The target is the uncharacterized protein YDL144C from Saccharomyces cerevisiae.

Target sequence: MSRILVIGAGGVGVITALSLWLKKESDVSLVVRSDYDRVLKHGYTIESCDYGRLEGWRPHHIYSSVEDAASAADNQGYNYIVVTTKNIIDGPVNSRVSNIIRPVLEKNKELHGPQLTTHILLVQNGIDIEKEIWAEFPREQYRYTVLSGIQLIGSTKIGSGHISQVGQDHLSCGAFDPQDAAAIQAANDFVRMYSNEGQNFVEFDPRVRYSRWKKLLYNAAINTSTALVGLDVPRCLEFGVNKKSTEIEVFHPAMREIIAIAASEGIIIEEEFITMFTEITRKKVFKPSMCVDCEKGQLMELEVILGNPIRIAKRNGVATPTLSILYNLLVLVQAKLKERKGLLKFDEKTATLVDE

Starting nanobody, numbered sequentially along its chain: EVQLVESGGGLVKPGGSLRLSCAASGFTFSDYAAAWFRQAPGKEREFVSAISSGGRTVYADSVKGRFTISRDNAKNSLYLQMNSLRAEDTAVYYCAAKTPKPYKWGQYDYWGQGTLVTVSS

Every structure, gain, loss and neutral result here is computed rather than measured.

The first variant changes the binder's Ser52 to Thr, Pro102 to Thr and Tyr108 to Trp, and the predicted effect is strongly unfavorable. Originally, Ser52 in CDR2 rests on target Ile268, while in CDR3 Pro102 grazes target Pro178 and Tyr108 hydrogen-bonds to the backbone of target Ala263. The variant cannot be placed reliably, so its contacts offer no explanation. The starting design remains the baseline.

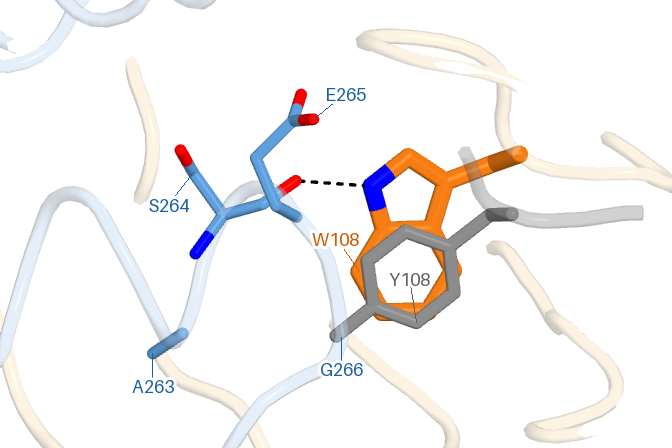
Tyr108 to Trp, with the old side chain gray, the new one orange and target Ala263 through Gly266 blue. Throughout, dashed lines are the polar contacts of just the one model drawn; some don't hold up in repeat predictions, and the text doesn't count them.

With Gly106 to Tyr installed in CDR3, the nanobody is expected to be an inferior binder. The glycine only brushes target Glu265 and Gly266, and the tyrosine variant has no dependable pose to show why it suffers. Glycine stays.

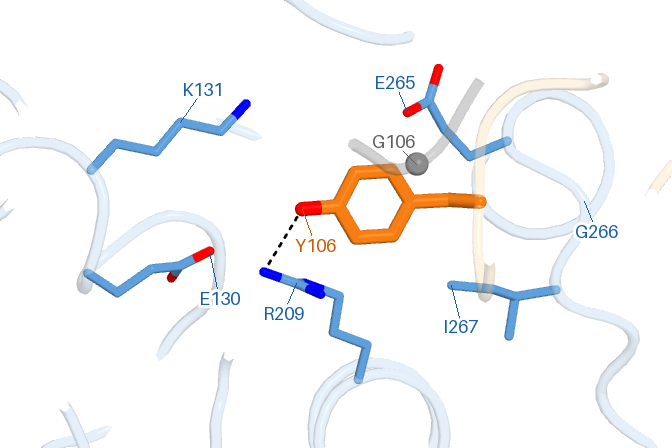
Gly106 to Tyr, shown with target Lys131, Arg209, Glu265 and Gly266.

The prediction is that Pro102 to Thr with Tyr108 to Trp greatly strengthens binding. Thr102 lies against target Gln179. Trp108 hydrogen-bonds to the target backbone at Ser264 instead of Ala263 and covers Ser264 through Gly266, where a broad indole plausibly suits the exposed backbone. Binder Tyr103 also leaves target Gln179 to reach Glu130, Asp177 and Arg209. The pair becomes the baseline and shares the credit. Since the first variant differs only by Thr52, that substitution appears costly, perhaps because its added methyl crowds target Ile268.

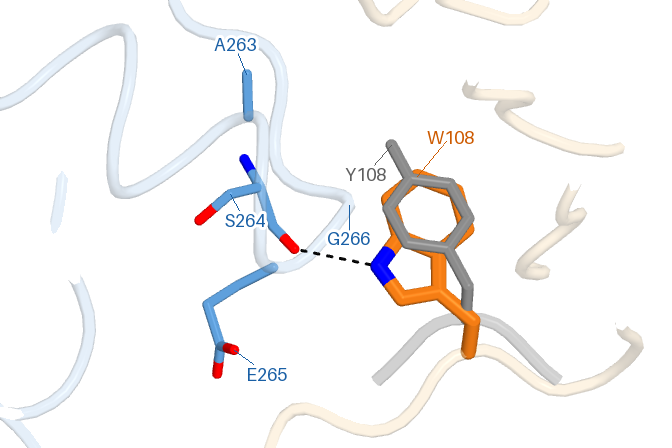
Tyr108 to Trp beside target Ala263, Ser264, Glu265 and Gly266.

On changing Val58 to Ile and Tyr103 to Val, modelled binding drops sharply. In the baseline, Val58 of CDR2 sits on a hydrophobic patch of target Ile259, Ala263 and Ile268. Tyr103 hydrogen-bonds to target Glu130 and nestles among Trp134, Phe176, Asp177 and Arg209. Valine lacks that reach and hydroxyl, but with two substitutions and an uncertain pose, this explanation is tentative. Neither is kept.

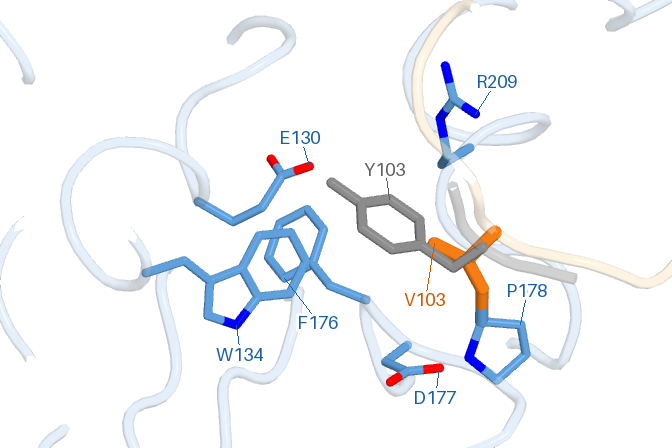
Tyr103 to Val, shown with target Glu130, Trp134, Phe176 and Arg209.

Tyr103 to Ile, Trp105 to Glu and Trp108 to Gln together have essentially no predicted effect. Ile103 touches target Asp177 and Pro178 without the Glu130 bond, Glu105 gives up the tryptophan's packing on target Lys131 and Trp134, and Gln108 finds no lasting partner. The binder shifts, bringing its Ala33 onto target Gly266 and its Lys98 onto target Ser264 and Glu265, which may offset the losses. The baseline stands.

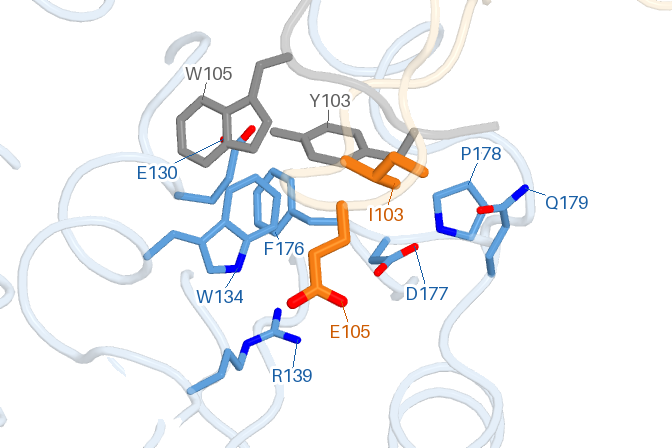
Tyr103 to Ile and Trp105 to Glu, with target Trp134, Arg139, Asp177, Pro178 and Gln179.

Carrying Asp61 to Glu, Thr99 to Asn and Lys104 to Arg, the nanobody is predicted to be a superior binder. Framework position 61 and CDR3 positions 99 and 104 hold no stable contact with the target before or after, so the contacts leave the gain unexplained. All three enter the baseline.

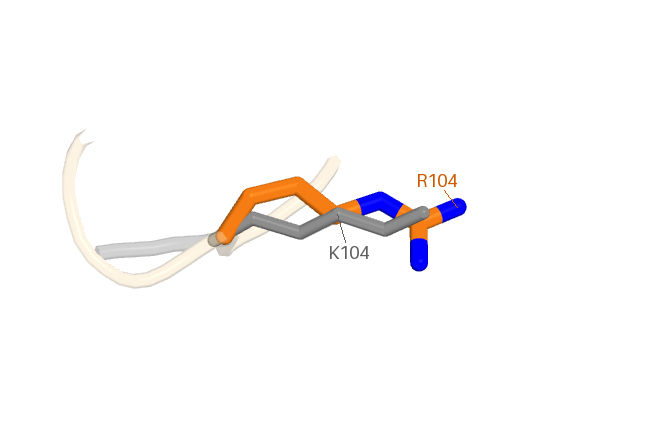
Lys104 to Arg, with no target residue near enough to draw.

The expectation for Arg56 to Tyr, Lys98 to Tyr and Thr102 to Met is much weaker binding. Tyr56 still leans on target Glu270 but loses the arginine's salt bridge to Glu272. Tyr98 settles on target Gly266, and Met102 stays on target Gln179. Binder Lys64 also loses its salt bridge to target Glu271, and Tyr103 sheds some packing. Poorer charge pairing with this acidic stretch may outweigh new framework contacts at target Asn316 and Gly317, though no substitution is isolated. All are discarded.

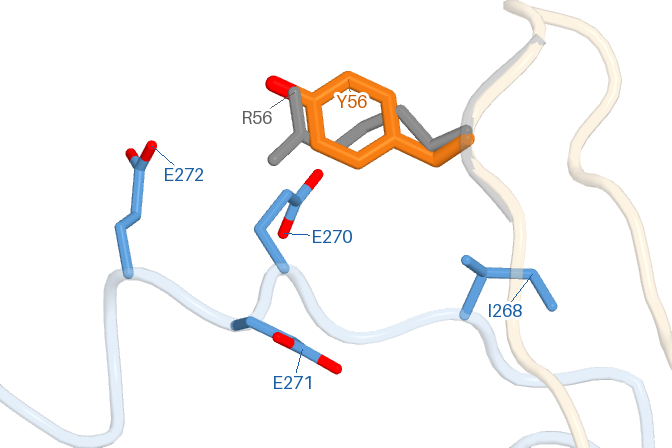
Arg56 to Tyr near target Ile268, Glu270, Glu271 and Glu272.

With Val58 to Phe, Lys98 to His and Tyr103 to Trp, computed binding falls steeply. Baseline Lys98 only skims the target, whereas Val58 occupies its hydrophobic patch and Tyr103 now hydrogen-bonds to both target Glu130 and Trp134. Larger rings may overfill those two sites, but the variant's pose is too uncertain to confirm it. The baseline is unchanged.

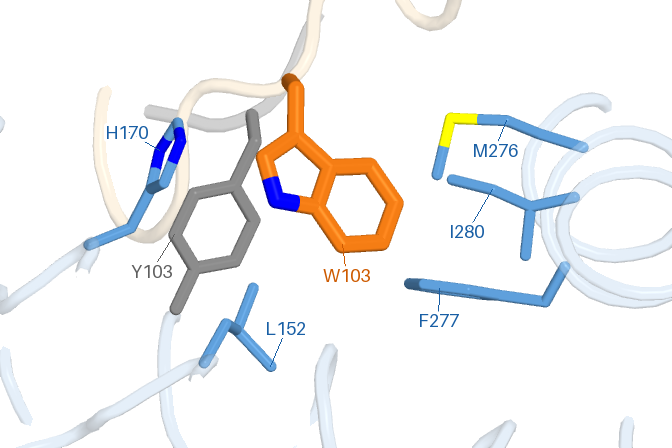
Tyr103 to Trp, with the old binder laid onto the new pose beside target Leu152, His170, Met276, Phe277 and Ile280.

Val58 to Ile with Arg104 to Lys is computed to be unfavorable. Ile58 keeps the valine's partners and adds target Glu271, while Lys104 gains a backbone hydrogen bond to target Arg209. Binder Tyr103 trades packing on target Pro178 for Trp134. These contacts do not readily explain the decline, although isoleucine may fit the patch less comfortably. Neither substitution is adopted.

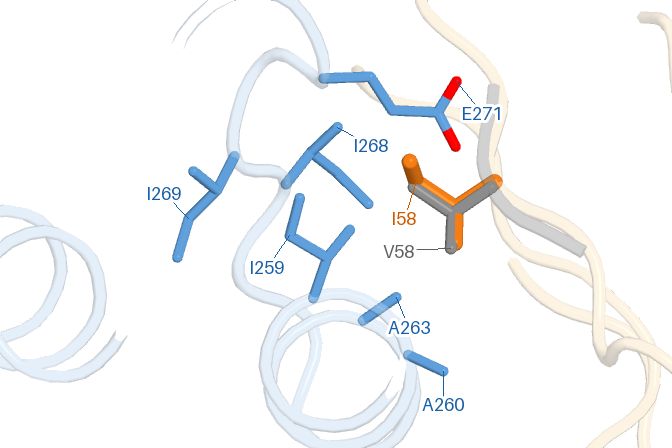
Val58 to Ile against target Ile259, Ala263, Ile268 and Glu271.

With Ala33 to Val, Ala60 to Val, Glu61 to Asp and Arg104 to Lys installed, the model predicts a better binder. In CDR1, Ala33 scarcely reaches target Gly266, whereas valine rests on both Gly266 and Ile268. Positions 60 and 61 remain off the interface, Lys104 grazes target Arg209, and some contacts with target Ala263, Ser264 and Gly317 disappear. Added hydrophobic packing by Val33 is a plausible but unisolated cause. All four are carried forward. Lys104 appears in both this gain and the preceding loss, which casts more suspicion on Ile58.

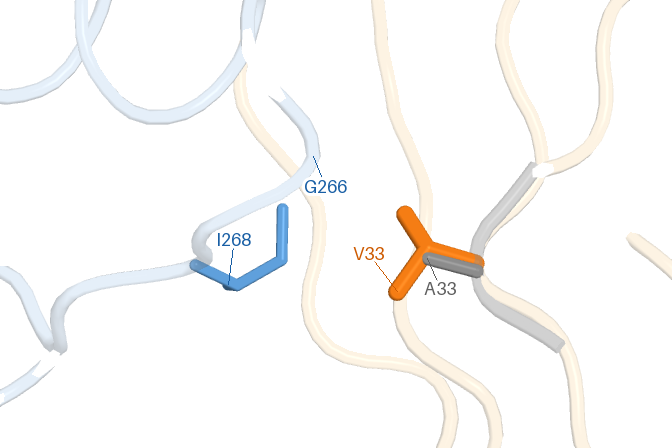
Ala33 to Val beside target Gly266 and Ile268.

The estimate is that Gln107 to His leaves binding about unchanged. Neither side chain engages the target steadily from this CDR3 position, and binder Tyr103 merely loses its packing against target Glu130. Glutamine is retained.

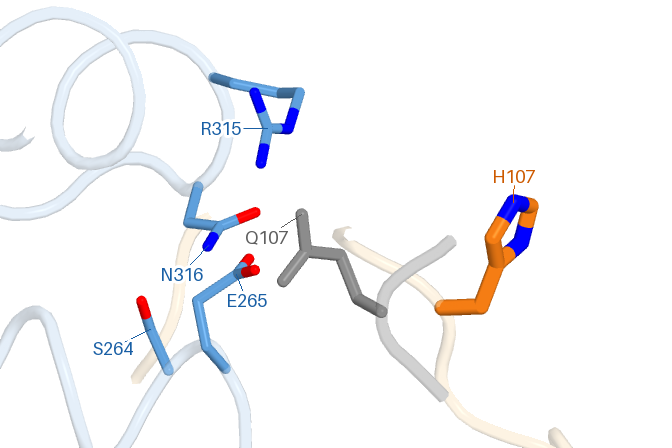
Gln107 to His, shown with target Ser264, Glu265, Arg315 and Asn316.

When Gly106 to Tyr is tried on this baseline, modelled binding holds steady. Where glycine has no lasting contact, tyrosine hydrogen-bonds to target Asp128 and Lys131, lies against Lys131, Ile312 and Arg315, and makes a backbone hydrogen bond to Glu265. The cost of burying polar groups or restricting the loop may cancel these additions, and the substitution is not kept. Its earlier penalty in the starting design suggests that its effect depends on the surrounding sequence.

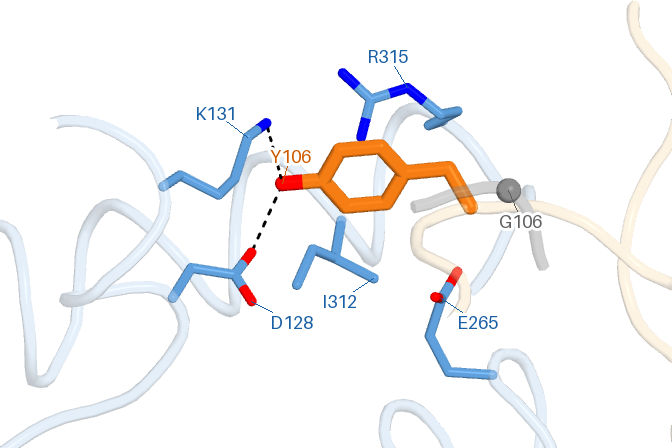
Gly106 to Tyr among target Asp128, Lys131, Glu265, Ile312 and Arg315.

Tyr103 to Arg is unfavorable for predicted binding. Arginine forms a salt bridge with target Asp177 and touches Trp134, but it forfeits the hydrogen bonds to Glu130 and Trp134 and the packing on Phe176 and Pro178. It also brings a positive charge near target Arg139. This site of mixed charge seems to suit a neutral residue better, and Tyr103 stays.

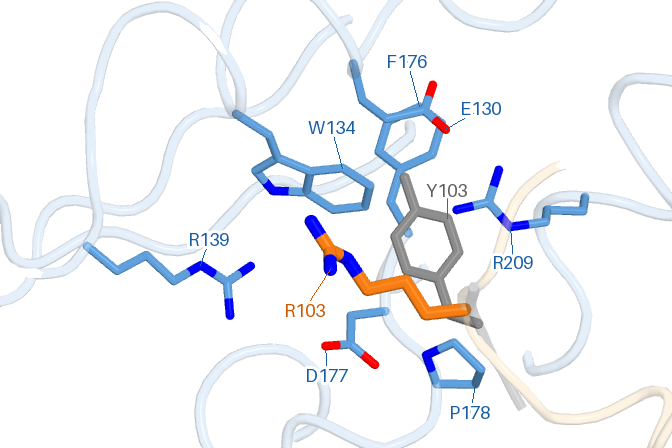
Tyr103 to Arg among target Glu130, Trp134, Arg139, Asp177 and Arg209.

With Ala34 to Met, Val60 to Ala and Gly106 to His, the nanobody is expected to be an equivalent binder. Positions 34 and 60 have no stable target partner in either form. His106 hydrogen-bonds to target Asp128 and Glu265 and meets Ile312 and Arg315, while binder Trp105 loses its packing on target Glu130 and Trp134. The loop may simply exchange one set of contacts for another, and the baseline stands.

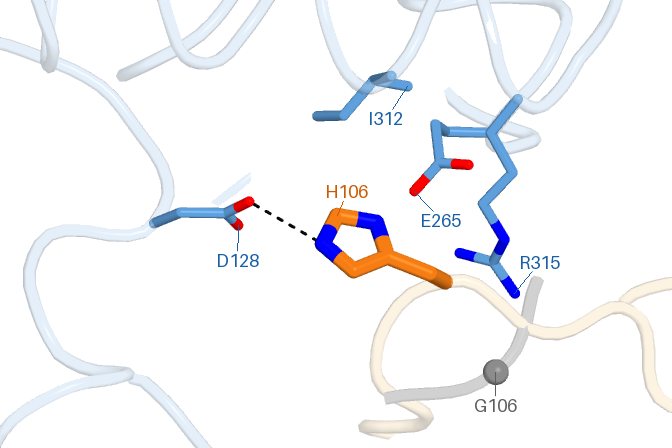
Gly106 to His among target Asp128, Glu265, Ile312 and Arg315.

The best design carries Ala33 to Val, Ala60 to Val, Thr99 to Asn, Pro102 to Thr and Tyr108 to Trp. It is predicted to bind far better than the start, with a confidently modelled interface.

Final sequence: EVQLVESGGGLVKPGGSLRLSCAASGFTFSDYVAAWFRQAPGKEREFVSAISSGGRTVYVDSVKGRFTISRDNAKNSLYLQMNSLRAEDTAVYYCAAKNPKTYKWGQWDYWGQGTLVTVSS

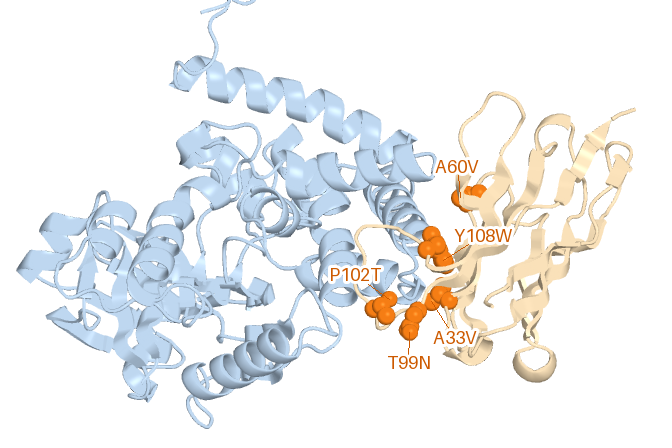
The final complex, with the target pale blue, the binder pale orange and side chains that differ from the start as orange spheres.

The predictions favor a binder that covers target Ile259 through Ile268 with compact side chains, namely Val33, Ser52 and Val58, alongside the aromatic Phe47 and Trp108. Trp108 is supported as a pair with Thr102, which meets target Gln179. Designs that fare well also keep a positive Arg56 facing target Glu270 and Glu272. At the second patch, around target Glu130, Trp134 and Phe176, the binder's Tyr103 supplies a neutral ring and hydrogen bonds, with Trp105 packing nearby, although a shifted pose without the aromatics at 103, 105 and 108 does about as well.

The predictions argue against Thr52 and Arg103 and, less directly, against enlarging Val58 or replacing Arg56. Extra contacts from position 106 bring no computed gain, and neither does histidine at 107.